Q: The target is putative 2'-deoxynucleoside 5'-phosphate N-hydrolase 1 from Sebaldella: MKIYFAGSVRGGREKRKEFEMIIGKLKEYGKVLTEHISEPEEEKFVYHQTDREIYEQDINWLRESDIMVAEVSILSIGVGYEIGYADAMEKRVICLYDQSSEKKLSAMIRGNQKITILEYTDINEAMERLAKIFAGEV

The starting minibinder is: SEEKVEEVSEEIIREYIAEAKKEGVDIKNLGSIKYNAYQKLKKRSDLSYKEKSEVMKRVIEYLKSQ

Here is the predicted structure of the unmutated complex.
């Protein structure tokens, strides 16, 4: 199974440890194509890429993936674009949303009946619910 | 060192081509190249992050030119 994980890397310092935990859990079920996004910015070794190279890489990974998992607690136009793209490709989409977030989750996500939304207050609760989804998803 | 960067780059390229051929993956697929190289480089505690970044660059540039 190939998994595309997305989260806001611009605000990712605040959620980097959560991304690491989520990615670690997802690796129990498959390859996480975007695993590198949990690395601290100063410790990343991905070489500089043009916007076109980044777009083509990420869309190719998304197309190759069986499922998308998105952390949507921090607003990101890029993550929103990827969710819309995955949904249009009829990929399964799971969104994780921290209930303590200051921003309401967009109606474009909440109103989409095909998207599974996991609202959490404790990251360990989110991990347990991910495990149930991957065990019971048929 | 420059010598280690070159050696590791060549090793990763060689291993990737063999693995991609075995799995029927396009060797020029940027996502596949980056994923494979990342998995190998993250295990290299003997390389600095700057050296790993240079290896990644060389691997990608070589394979895309094929």

A: Every structure and outcome here is a computed prediction, unconfirmed by experiment.

Q: Might the binder variant K34G+Y38I+Y49R be expected to bind more poorly than the starting template?

A: Yes, poorer binding is expected. In the template, Lys34 hydrogen-bonds to target Gln49 and Gln57, while binder Tyr38 and Tyr49 lie against target Phe45. The variant finds no reliable placement, perhaps because the lysine and both rings go together.

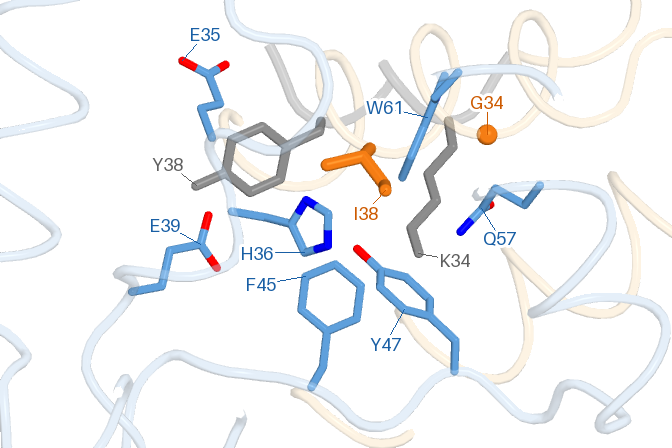
Y38I and K34G near target Phe45 and Trp61, with old side chains gray, new ones orange and target residues blue. Each close-up shows one of several predicted models, with close polar atoms joined by dashes; the text counts only contacts that most of the models share.

Q: Is Y49L+K52R+S53K tolerated without loss of affinity?

A: No, predicted affinity falls. All three original binder residues touch target Phe45. The variant's position is uncertain, so contacts cannot identify the costly edit.

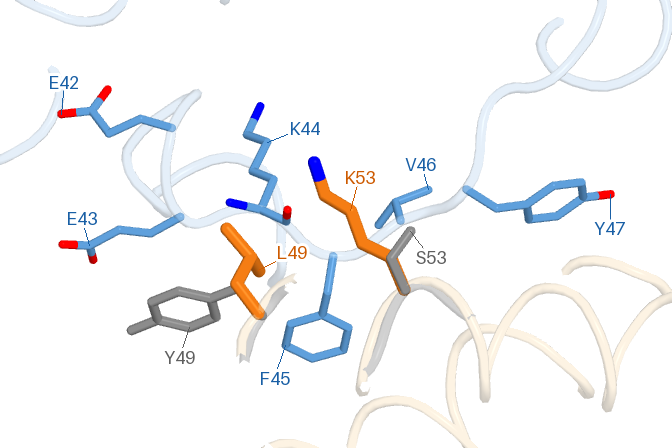
Y49L and S53K overlaid on the template's pose, near target Glu43 and Phe45.

Q: How would you characterise the impact of K34Y+L41I+I60M on the bound state?

A: It is predicted to be essentially unaltered, so the template stays. Binder Tyr34 loses lysine's hydrogen bonds but keeps target Trp61 and reaches His36, possibly an even trade. Binder Ile41 and Met60 retain contact with target Phe45 and Tyr47, respectively.

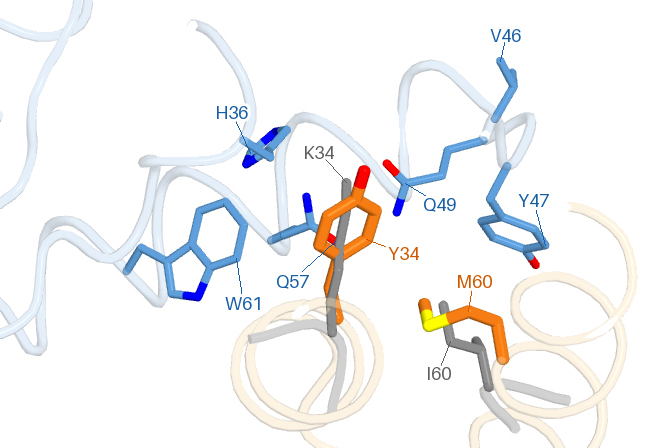
K34Y and I60M near target His36, Tyr47 and Trp61.

Q: Assuming K34F+Y35I+Y49L were built, would it beat the template?

A: Probably not; it is predicted to fall short, with no dependable binding mode. Binder Tyr35 ordinarily rests on target Lys31 and Leu33. Isoleucine may cover them poorly, though this round cannot separate the edits.

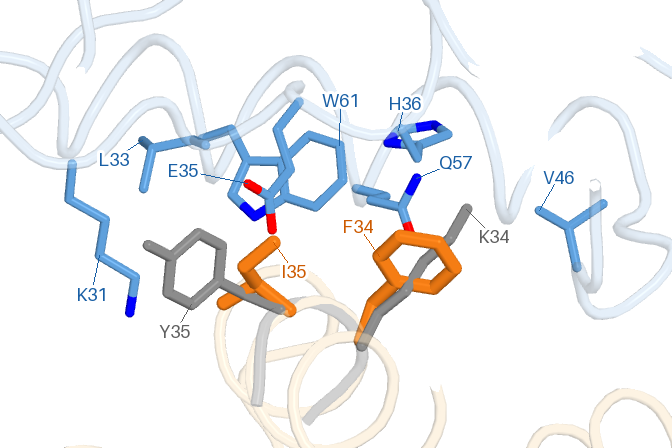
K34F and Y35I near target Lys31, Leu33 and Trp61.

Q: Might S32I+K34E be expected to bind more poorly?

A: Yes, weaker binding is predicted, and the geometry is unresolved. Binder Ser32 only grazes target Trp61, whereas binder Lys34 lies along target Val46, Gln57 and Trp61. A shorter, negative side chain may suit that partly nonpolar surface badly.

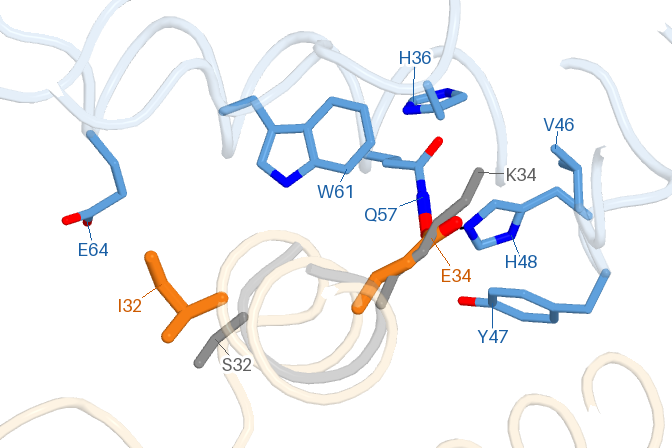
K34E and S32I near target Val46, Gln57 and Trp61.

Q: Is L30E+K34H+K64R tolerated without loss of affinity?

A: No, affinity is predicted to drop, and no clear arrangement emerges. In the template, Leu30 and Lys34 touch target Gln57, and binder Lys64 pairs with target Glu53. Arginine preserves that positive charge, but the other edits may disturb the packing.

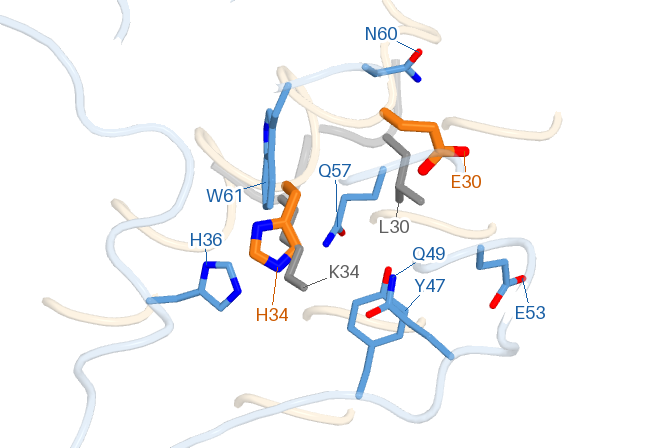
K34H and L30E near target Glu53, Gln57 and Trp61.

Q: How does G31S+K34F affect the bound state?

A: It is predicted to be stabilised, and this becomes the template. Binder Ser31 keeps glycine's backbone hydrogen bond to target Trp61, packs against that residue and adds a bond to the target's Gln57 backbone. Binder Phe34 gives up lysine's hydrogen bonds but contacts target His36 as well as Val46, Gln57 and Trp61. Plausibly the ring supplies packing while serine supplies a replacement polar anchor. Elsewhere, binder Ser53 gains a bond to the target's Phe45 backbone, and binder Asn29 loses one to target Glu64.

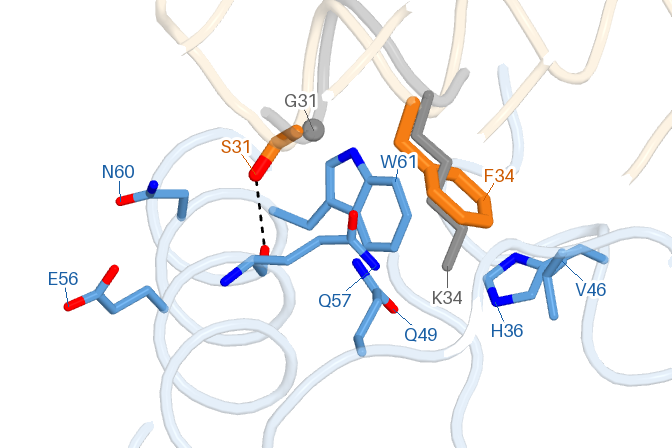
K34F and G31S near target His36, Gln57 and Trp61.

Q: If L30A+F34I+S53I were built, would it beat this new template?

A: Probably not; it is predicted to fall far short, without a settled position. The edits shorten binder Leu30, which touches target Glu53 and Gln57, and remove both the binder's Phe34 ring and its hydrogen-bonding Ser53 hydroxyl. Any of these could matter.

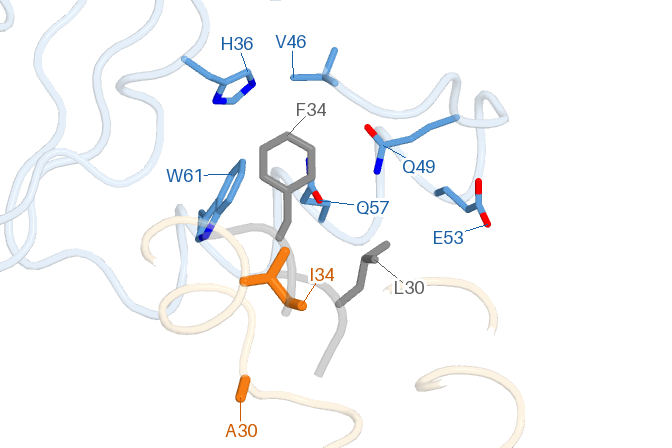
F34I and L30A overlaid on the template's pose, near target Glu53, Gln57 and Trp61.

Q: Might S31G+K64L bind more poorly?

A: Yes, far poorer binding is expected, with no trustworthy placement. Glycine lacks the side chain that binder Ser31 sets against target Gln57 and Trp61, and leucine cannot form a salt bridge with target Glu53. Both losses may contribute.

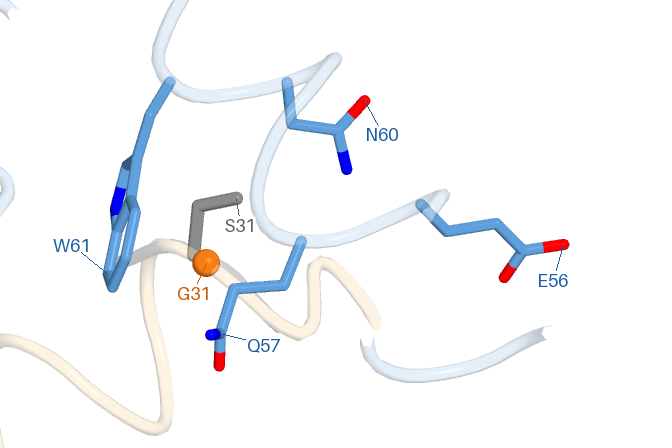
S31G near target Gln57, Asn60 and Trp61.

Q: Is Y38N+K52W+S53V tolerated without loss of affinity?

A: No, the predicted loss is large, and the new contacts are uncertain. Binder Tyr38 spans target Glu35, His36 and Phe45 and hydrogen-bonds to Glu39, a reach asparagine probably lacks. The other edits also alter neighbours of target Phe45.

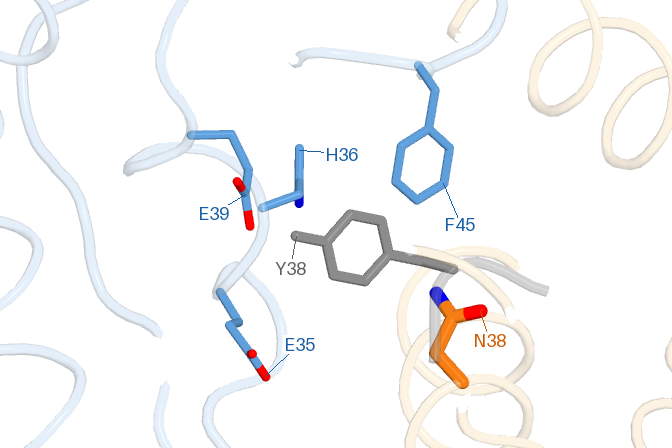
Y38N overlaid on the template's pose, near target His36, Glu39 and Phe45.

Q: What impact does F34Q+K42Y have on the bound state?

A: It is predicted to be strongly destabilised, leaving no well-defined complex. Glutamine replaces the ring beside target Trp61, and tyrosine removes the charge pairing binder Lys42 with target Glu35. Either could explain the decline.

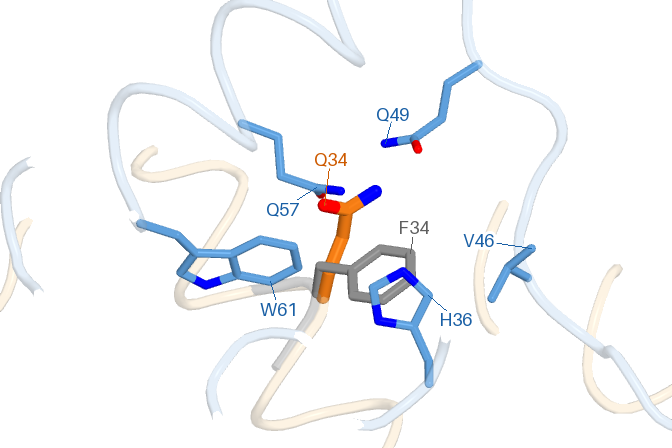
F34Q overlaid on the template's pose, near target His36 and Trp61.

Q: Assuming I33A+Y49L+M56L were built, would it beat the template?

A: Most likely, yes; predicted binding improves, and all three edits carry forward. Binder Leu49 keeps tyrosine's contacts with target Glu43 and Phe45, suggesting a ring is unnecessary there. Binder Leu56 keeps target Tyr47 but loses Phe45, and binder position 33 has no lasting contact before or after. Elsewhere, binder Asn29 regains target Glu64 and binder Lys42 pairs with target Glu39, while binder Leu30 loses its packing. These mixed changes offer no single explanation.

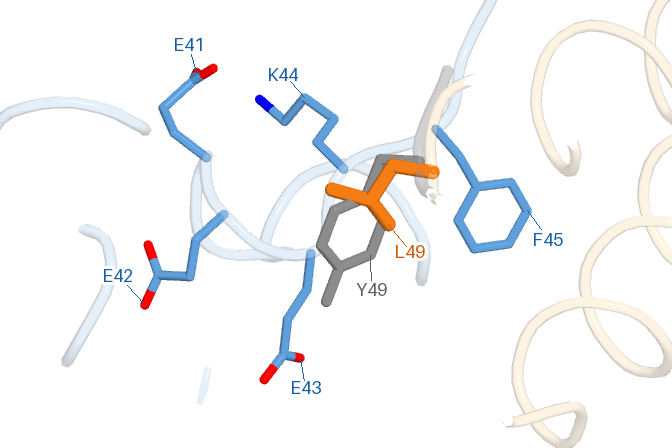
Y49L near target Glu43 and Phe45.

Q: Might Y38L+S53A+K64F be expected to bind more poorly?

A: Yes, much weaker binding is predicted, with no credible docking. Each edit removes a polar group, which may explain it: binder Tyr38 bonds to target Glu39, binder Ser53 now to the target's Val46 backbone, and binder Lys64 to target Glu53.

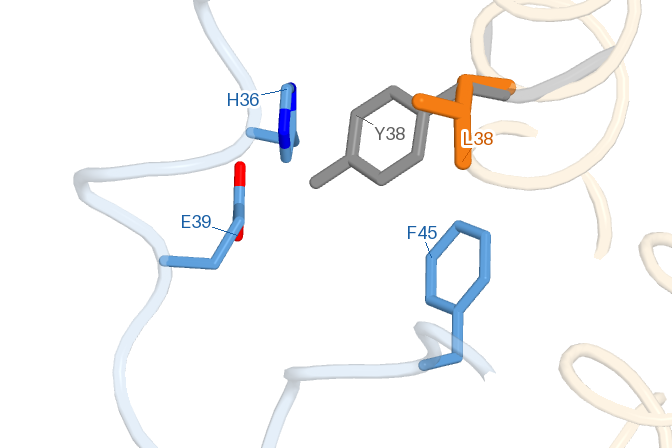
Y38L overlaid on the template's pose, near target His36, Glu39 and Phe45.

Q: Is F34E+Y38L+K64G tolerated without loss of affinity?

A: No, computed affinity falls sharply, and the binder cannot be placed reliably. It loses both rings that contact target His36, plus the charge facing target Glu53, probably weakening packing and electrostatic attraction together.

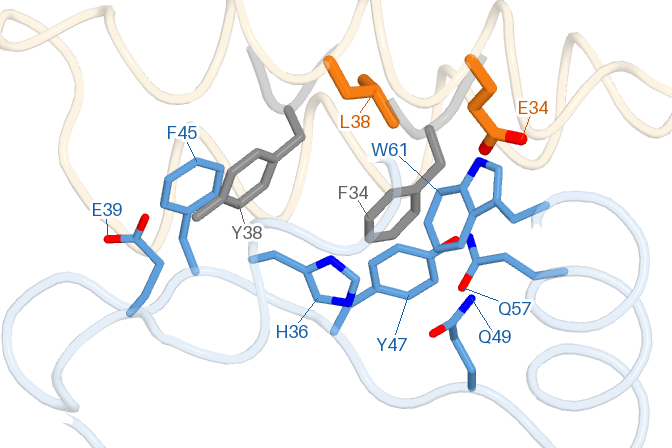
F34E and Y38L overlaid on the template's pose, near target His36, Phe45 and Trp61.

Q: How would you characterise the impact of F34L+K57E+I60L?

A: The modelled bound state is greatly destabilised. Binder Leu34 keeps target Trp61 but misses His36. Binder Glu57 trades packing against target Tyr47 for a hydrogen bond to His48, while binder Leu60 stays on Tyr47. Binder Asn29 and Ser31 also lose their bonds to target Asn60. The new contacts apparently cannot compensate.

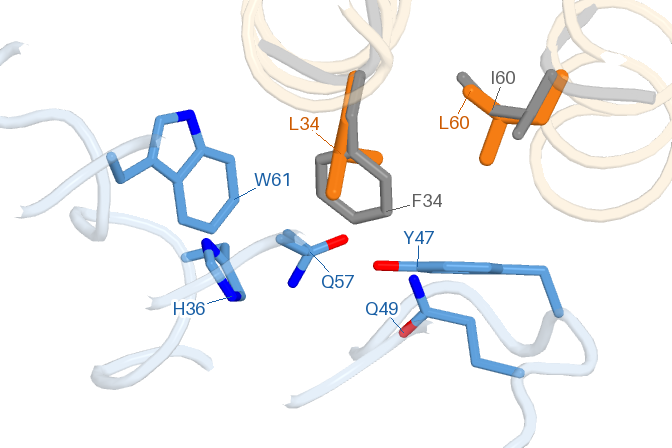
F34L and I60L near target His36, Tyr47 and Trp61.

Q: If E6R+K43A+S53K were built, would it beat the template?

A: Most likely, yes; it is predicted to bind better and becomes the template. Binder Lys53 gives up serine's hydrogen bond but stretches across target Phe45, Val46 and Tyr47, probably using its long hydrocarbon stem. Binder Phe34 and Tyr38 also pick up target Val46, and binder Leu56 regains target Phe45. Binder positions 6 and 43 make no consistent contact either way, though they could contribute indirectly.

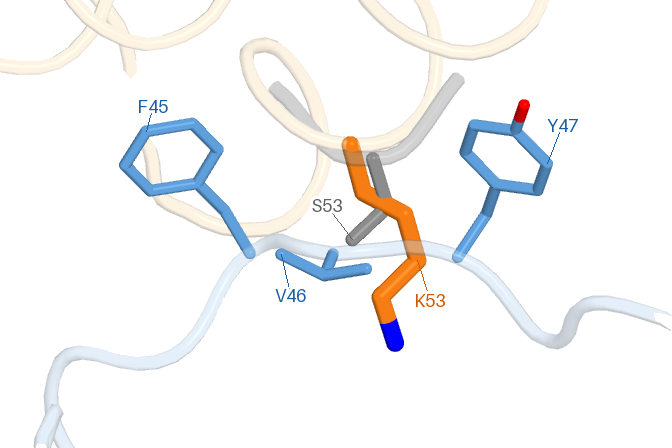
S53K near target Phe45, Val46 and Tyr47.

Q: Might L49I+K53Y+K57E bind more poorly?

A: Yes, far poorer binding is expected, and the contacts explain little. All three positions keep their packing partners, and binder Tyr53 adds a bond to the target's His48 backbone, although binder Lys42 leaves target Phe45. Losing two positive charges and adding a negative one may be costly against this acidic site.

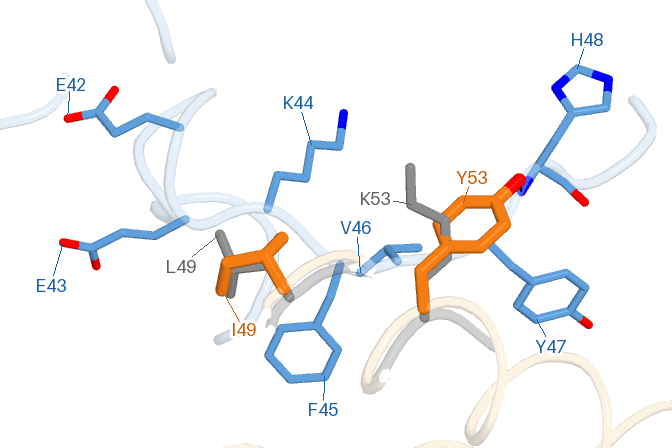
K53Y and L49I near target Glu43, Phe45, Tyr47 and His48.

Q: Which design comes out best overall?

A: The one carrying E6R+G31S+I33A+K34F+K43A+Y49L+S53K+M56L, predicted to bind far better than the start, with a confidently modelled interface: SEEKVREVSEEIIREYIAEAKKEGVDIKNLSSAFYNAYQKLKARSDLSLKEKKEVLKRVIEYLKSQ

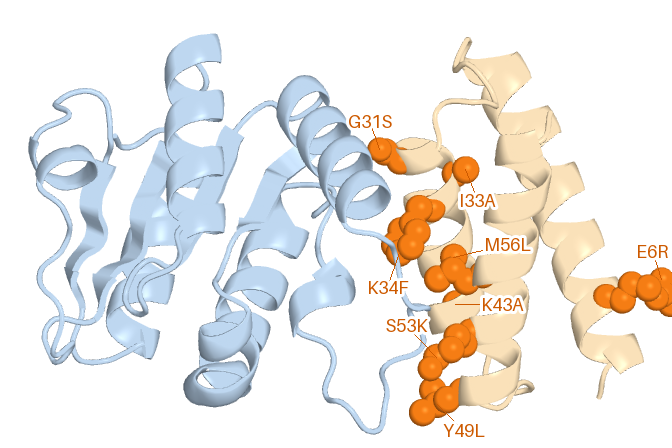
The final complex, with the target pale blue, the binder pale orange and side chains differing from the start as orange spheres.

Q: What does this target want from a binder?

A: The predictions favour aromatic rings on the binder's second helix: Phe34 against target His36 and Trp61, Tyr35 against target Lys31 and Leu33, and Tyr38 against target Phe45, with a hydrogen bond to Glu39. A small, polar binder Ser31 suits target Gln57, Asn60 and Trp61.

On the third helix, they favour aliphatic side chains and lysine stems, with binder Leu49, Lys52, Lys53, Leu56, Lys57 and Ile60 covering the target loop around Phe45 and Tyr47. Binder Lys42 supplies positive charge for target Glu35 and Glu39, as binder Lys64 does for target Glu53.

They disfavour variants that lose the binder's rings at 34, 35 or 38, replace Lys42 or Lys64, or put glutamate at 34 or 57. Because every round combines edits, these preferences remain inferences, and context matters: K34F, Y49L and S53K each appear in both a predicted loss and a predicted gain.